# Fitting a minibinder to a PAAR motif-containing protein

A methionine offers its flexible, oily side chain from a strand of the target, a PAAR motif-containing protein from Collimonas. Around it lie other hydrophobic residues and several lysines. Every structure here was predicted, and every effect comes from a model's rating of the interface, not from measurement.

Target sequence: MVMRNWLCEPDKPETGGYILPNPAITVTVGNNIRAALIGSKAYCEACKSIGMIAKAGSPRRMNFMGEIALDHDILLCKCPKPPRMIATSTSTHQYDDMAQGAGIAPSATAAVSTLLTSAGSASPP

Starting binder: SRIREEALKLMDDFMELYEKVGGKGISPEYRRRVVREMRKLAKKNPDDEDFLENIQLRIDFILQ

The predicted pose of the binder on its target:
Amino acid sequence: MVMRNWLCEPDKPETGGYILPNPAITVTVGNNIRAALIGSKAYCEACKSIGMIAKAGSPRRMNFMGEIALDHDILLCKCPKPPRMIATSTSTHQYDDMAQGAGIAPSATAAVSTLLTSAGSASPP
Amino acid sequence: SRIREEALKLMDDFMELYEKVGGKGISPEYRRRVVREMRKLAKKNPDDEDFLENIQLRIDFILQ
């Protein structure tokens, strides 16, 4: 069991920046701090671009009006390596994504060879 | 880098629709079509591991 903090609007990418406010979100924590959702936009200071918050680890999420983003989810900005979102706004709103010993890893690494092959070619070194 | 720009454009177009109609409003057929185009782009630049990881992450987002 690995509990991950909910990502919230005041939280930031590890590379600096901010999550774009979305007043349509009605899910809050604590003192009316809006949660961030999968698909929420954030600005990355490192690459100076706006990207989308996407899942890292297990795809399992709480779903209210959208899936709640979690600590260490990734920001799909223009950085070659997506930065992690850092959840510091709450320590009481948490979720176990049921990753069960896999930890919080980008979902993509093992699937790269699948993109390149459908016919059993050896993986590149 | 033109292949990267094409992939980013494809994602931007998907997200524009996503914002208009919400995730549930996008048909599985359209999602599969976008993913197919992303995979074609991945095959055109097979040596760039960062690009391939980025494409796969976008595919994962599109298919959820």

The 64-residue binder began with its first helix against target Met52, Lys41 and Lys78. Its third helix reached target Leu76, the loop after it, and a helical stretch including Leu115. Each variant was compared with the reference, the best design up to that point. Residues belong to the binder unless marked as the target's.

## The third helix and the flanks of the site

Valine in place of Ile55 left the modelled interaction about the same. The shorter side chain still packed against target Leu115, and Lys43 picked up target Ala119. The starting design remained the reference.

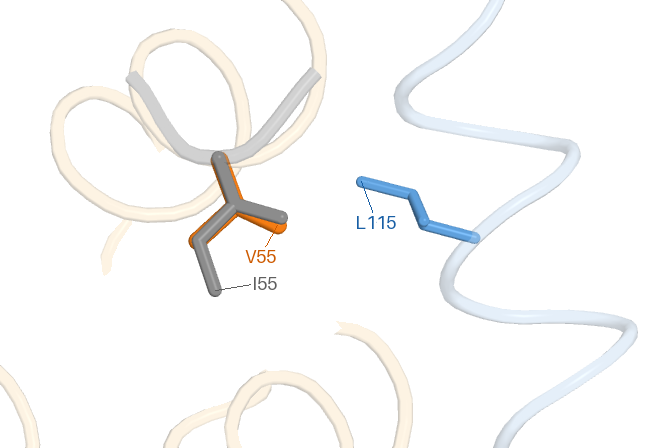
Valine in place of Ile55 beside target Leu115, with the old side chain gray, the new one orange and the target blue. Throughout, dashed lines are the polar contacts of just the one model drawn; the description keeps to bonds found in a majority of the models.

Leucine in place of Asp50, with glutamate in place of Gln64, gave a predicted gain and became the reference. Position 50 traded a salt bridge with target Lys81 for packing against that lysine. Glu64 turned a hydrogen bond with target Lys55 into a salt bridge, despite the like charge of target Glu67 nearby. The binder also shifted, letting Arg4 hydrogen-bond to the backbone of target Lys78. Neither substitution was tested alone.

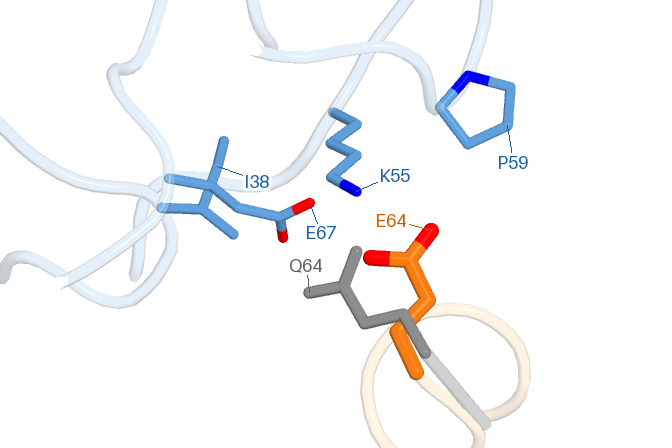
Glutamate in place of Gln64, with target Ile38, Lys55, Pro59 and Glu67.

For histidine in place of Met11 and aspartate in place of Met15, the predicted effect was negative. Both methionines had rested on target Met52. His11 lay against target Leu76 instead, while Asp15 stayed on the methionine. Polar groups are probably poor partners for these oily side chains.

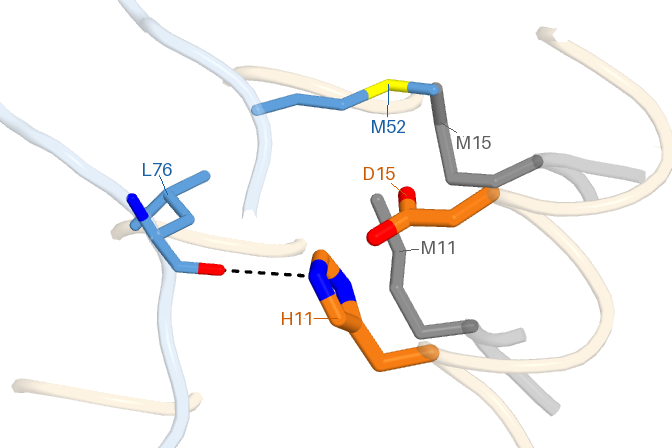
Aspartate in place of Met15 and histidine in place of Met11, with target Met52 and Leu76.

Arginine in place of Glu37, with asparagine in place of Asp60, made no clear predicted difference and was not kept. Although the binder moved, neither position touched the target consistently before or after.

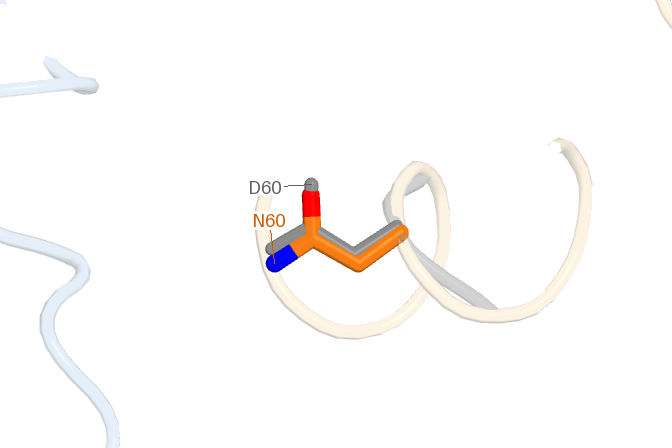
Asparagine in place of Asp60, with the old binder laid onto the new pose and no target residue near enough to draw.

## Around target Leu76, Lys78 and Met52

Phenylalanine in place of Arg58 caused a large predicted loss. The arginine had packed on target Leu76 and hydrogen-bonded to the backbone of target Leu76 and Cys77. A phenyl ring cannot make those bonds, and the model found no reliable placement for the binder.

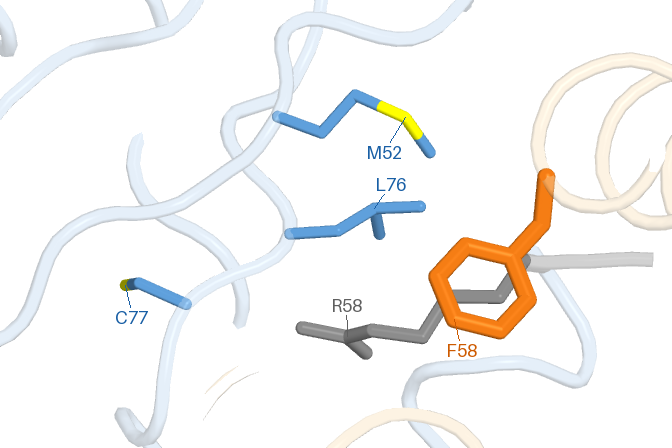
Phenylalanine in place of Arg58, with target Met52, Leu76 and Cys77.

With glutamate in place of Arg58, the modelled interaction also got much weaker, and the binding position was again uncertain. Glutamate is polar but cannot donate hydrogen bonds to backbone carbonyls. Together, the two variants suggested a need for a long donor here.

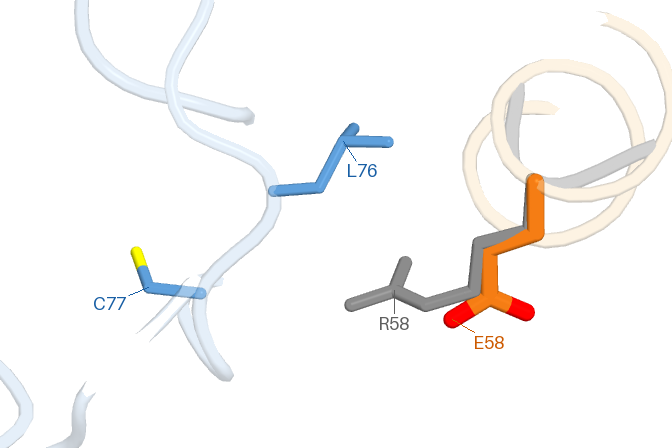
Glutamate in place of Arg58, laid onto the earlier design's pose, with target Leu76 and Cys77.

The predicted effect of glycine in place of Arg4 and tryptophan in place of Met15 was strongly negative. No dependable complex emerged. Glycine removed the side chain that had bonded to the backbone of target Lys78, and tryptophan may have been too bulky beside target Met52.

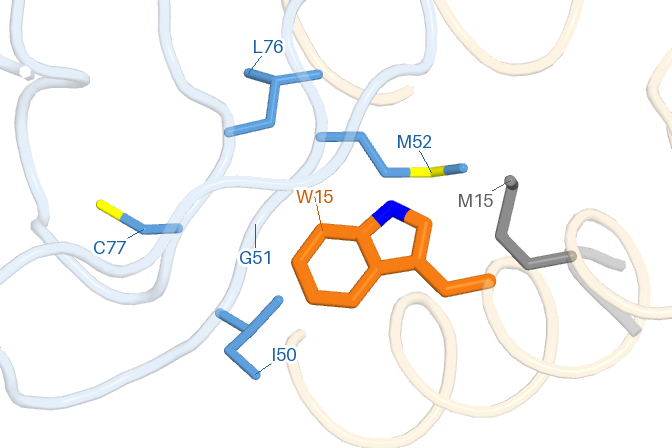
Tryptophan in place of Met15, with target Ile50, Gly51, Met52, Leu76 and Cys77.

Serine in place of Leu8 brought a predicted loss. Leucine had packed against target Lys78, which serine hardly reached. The binder shifted, and Arg4 lost its backbone bond to that lysine. A new salt bridge from Asp12 to the same lysine apparently did not compensate.

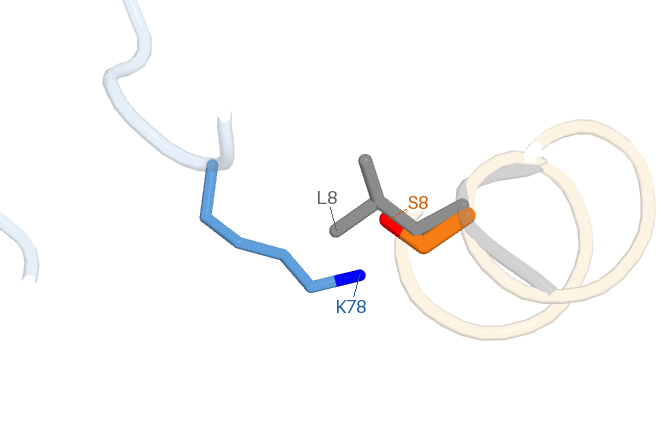
Serine in place of Leu8 beside target Lys78, with the old binder laid onto the new pose.

A large predicted loss followed from valine in place of Met15 and isoleucine in place of Phe61. Both original residues had touched target Met52, and Phe61 had also covered target Gly39 and Ala54. The variant could not be placed with confidence. Side chains that branch close to the backbone may lack the reach for this surface.

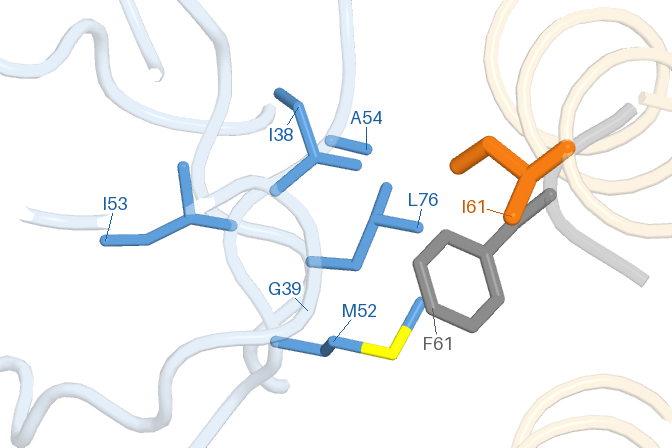
Isoleucine in place of Phe61, with target Ile38, Gly39, Met52, Ile53, Ala54 and Leu76.

Phenylalanine in place of Met11 made the modelled interaction weaker. Like histidine earlier, the ring met target Leu76 instead of Met52. The binder shifted and Leu50 lost target Lys81, suggesting that a rigid ring fitted less well than a flexible chain.

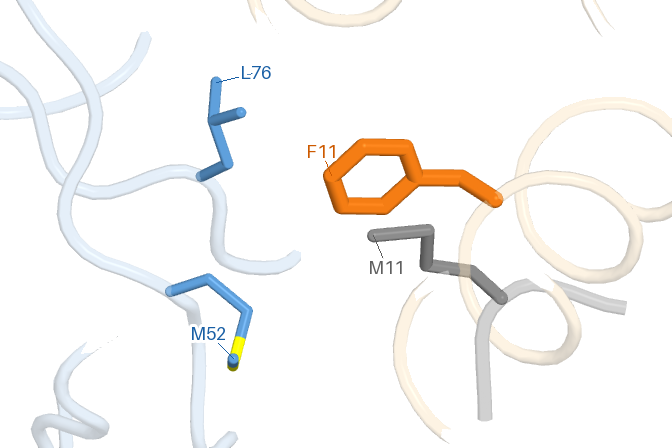
Phenylalanine in place of Met11, with target Met52 and Leu76.

## The target's lysines and the strand surface

Isoleucine in place of Glu19, with alanine in place of Glu64, produced a large predicted loss. The glutamates had formed salt bridges with target Lys41 and Lys55, respectively. Neither replacement could pair with a charge, and the model settled on no trustworthy arrangement. Each substitution's share remained unknown.

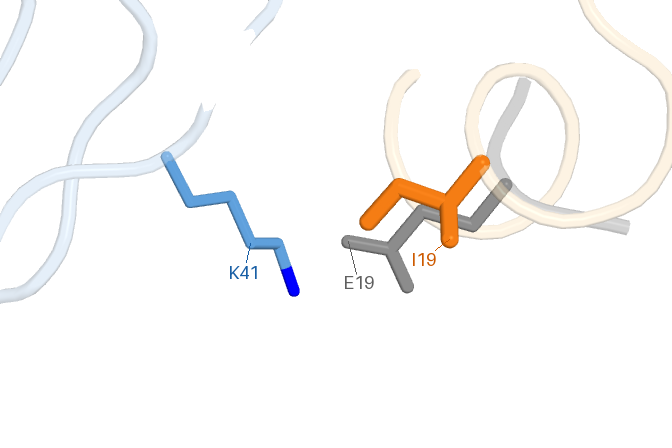
Isoleucine in place of Glu19, laid onto the earlier design's pose, with target Lys41.

Leucine in place of Met15 had a strongly negative predicted effect. It still touched target Met52, but the binder moved: Met11 left that methionine, and Arg58 lost its backbone bond to target Leu76. Shape therefore seemed to matter here as well as hydrophobicity.

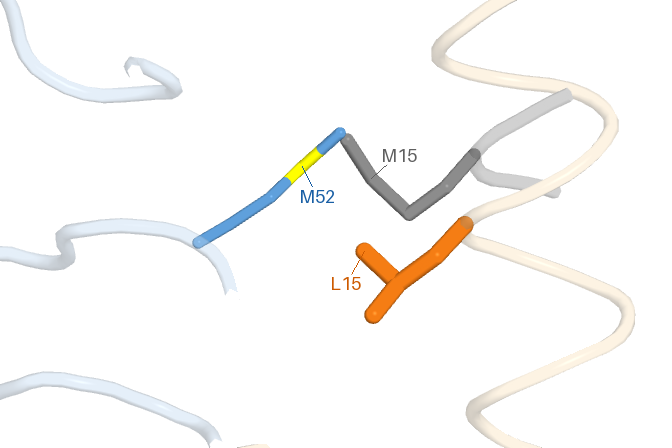
Leucine in place of Met15, with target Met52.

With aspartate in place of Leu8 and tryptophan in place of Met15, the modelled interaction became much weaker. No reliable complex was predicted. The residues that had packed on target Lys78 and Met52 changed together, so either substitution could have been responsible.

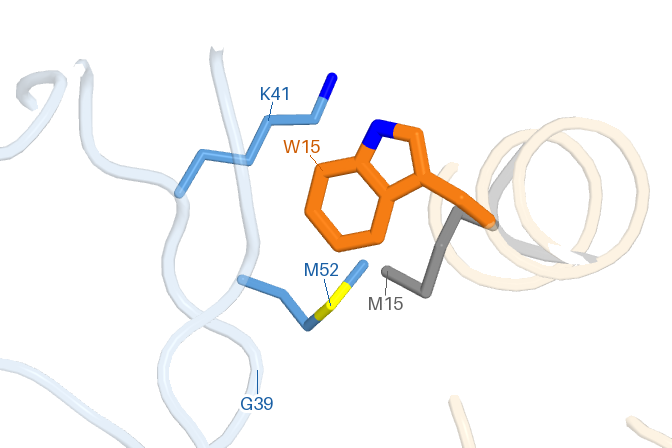
Tryptophan in place of Met15, laid onto the earlier design's pose, with target Gly39, Lys41 and Met52.

## The loop around target Lys78

Tyrosine in place of Arg4, with asparagine in place of Asp60, gave a large predicted gain and became the reference. Tyr4 kept a hydrogen bond to the backbone of target Lys78 and added packing against it, as a ring bearing a hydroxyl can. Position 60 still made no lasting contact. In the shifted complex, Leu50 gained target Pro80 and Leu52 gained target Val112 and Leu116, while Leu57's packing and Arg58's backbone bond at target Leu76 were lost. The contacts pointed toward tyrosine, but no variant isolated it.

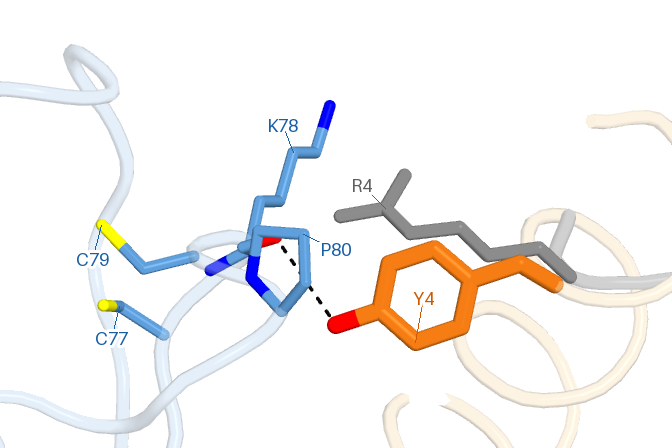
Tyrosine in place of Arg4, with the old binder laid onto the new pose, beside target Cys77, Lys78, Cys79 and Pro80.

Glutamine in place of Tyr4 and valine in place of Gln56 led to a large predicted loss. This removed the ring from target Lys78 and shortened the side chain that had met target Val112. The binder's position became too uncertain to separate the two effects.

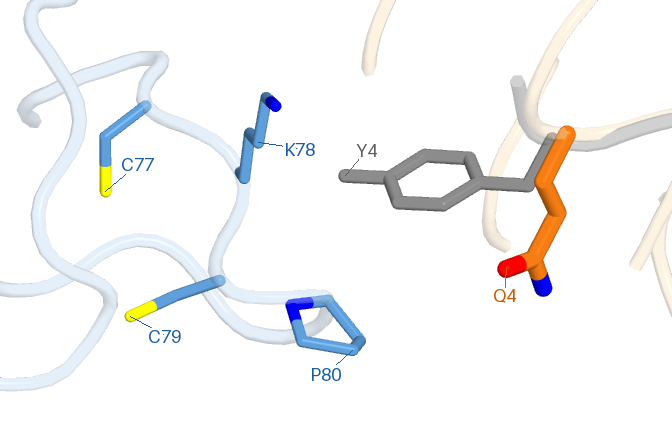
Glutamine in place of Tyr4, laid onto the earlier design's pose, with target Cys77, Lys78, Cys79 and Pro80.

For glutamate in place of Leu8, the predicted effect was strongly negative. Glu8 packed on target Lys78 and formed a salt bridge with it, but Tyr4 lost its hold on that lysine and Met11 left target Met52. As with serine, a polar residue here seemed to unsettle its neighbours. A new salt bridge can cost more than it adds.

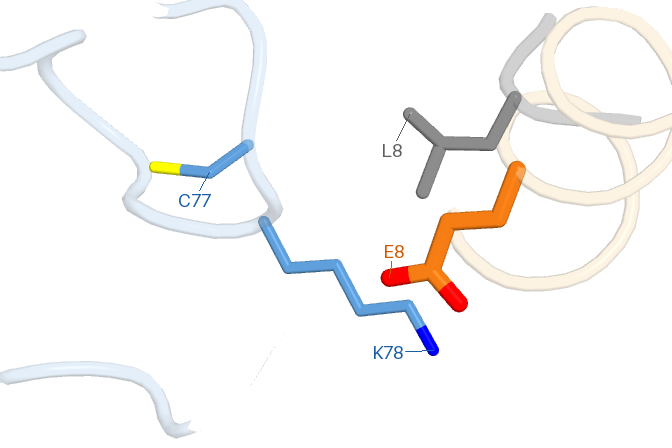
Glutamate in place of Leu8, with target Cys77 and Lys78.

## Across the face of the site

Leucine in place of Met15, now in the tyrosine-bearing reference, gave a predicted loss. Again leucine touched target Met52 while Met11 lost it. Methionine's unbranched chain probably fitted this spot better in both backgrounds.

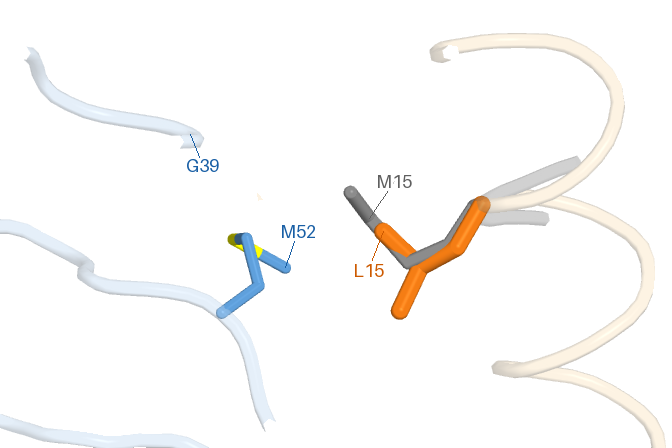
Leucine in place of Met15, with target Gly39 and Met52.

Arginine in place of Tyr4, with glutamine in place of Glu64, left the modelled interaction much weaker. Arg4 retained the backbone bond to target Lys78 without the packing. Gln64 only grazed target Ile38, Lys55 and Glu67, where glutamate had rested on the lysine. Asn54 also lost a backbone bond to target Cys79. The result supported the tyrosine and glutamate as a pair.

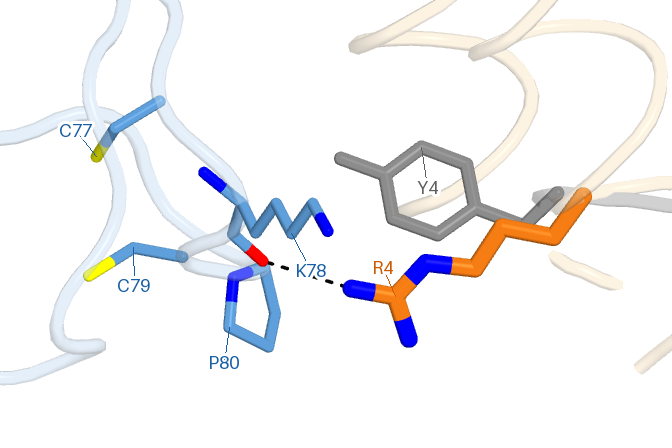
Arginine in place of Tyr4, with target Cys77, Lys78, Cys79 and Pro80.

Methionine in place of Phe61 gave a predicted gain and became the reference. It kept the ring's contacts with target Ile38, Ala54 and Leu76, and exchanged target Gly39 for Met52. Phe14 joined in on that methionine as Met11 left it, and Met15 reached target Lys41 and Gly51. A flexible chain may have let the surfaces settle together more closely.

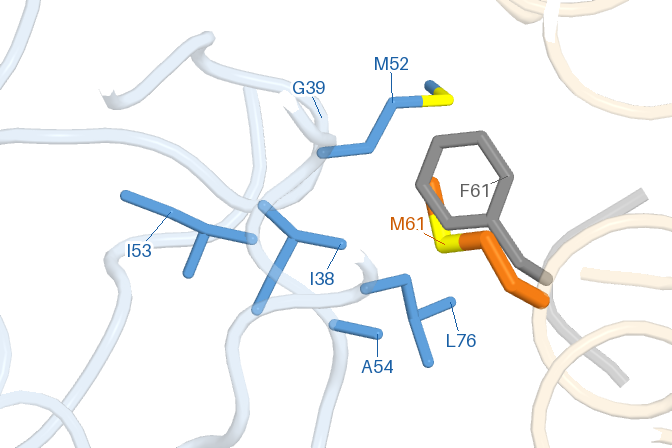
Methionine in place of Phe61, with target Ile38, Gly39, Met52, Ile53, Ala54 and Leu76.

## What the target asks of a binder

This variant was the best overall, with a confidently modelled interface and a large predicted gain over the start. It carried Tyr4, Leu50, Asn60, Met61 and Glu64.

Final binder: SRIYEEALKLMDDFMELYEKVGGKGISPEYRRRVVREMRKLAKKNPDDELFLENIQLRINMILE

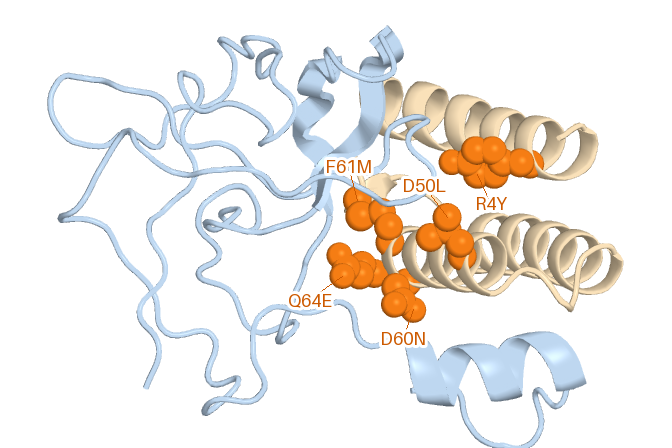
The final complex, with the target pale blue, the binder pale orange and the side chains that differ from the start as orange spheres.

The predictions favor flexible hydrophobic side chains around target Met52: methionine at positions 15 and 61, flanked by Phe14 and Tyr18. Along the target's loop from Leu76 to Lys81, they favor packing combined with hydrogen bonds to the backbone, supplied by Tyr4, Leu8, Leu50, Asn54 and Arg58. At the edges, the favored design places glutamates at 19 and 64 against target Lys41 and Lys55, and Leu52 against target Val112 and Leu116, though these were not tested singly.

The predictions disfavor polar residues at position 8, even one that pairs with the lysine, as well as rings at 11 and side chains at 58 that cannot donate hydrogen bonds. Every variant that replaced Met15 showed a predicted loss, even with leucine alone.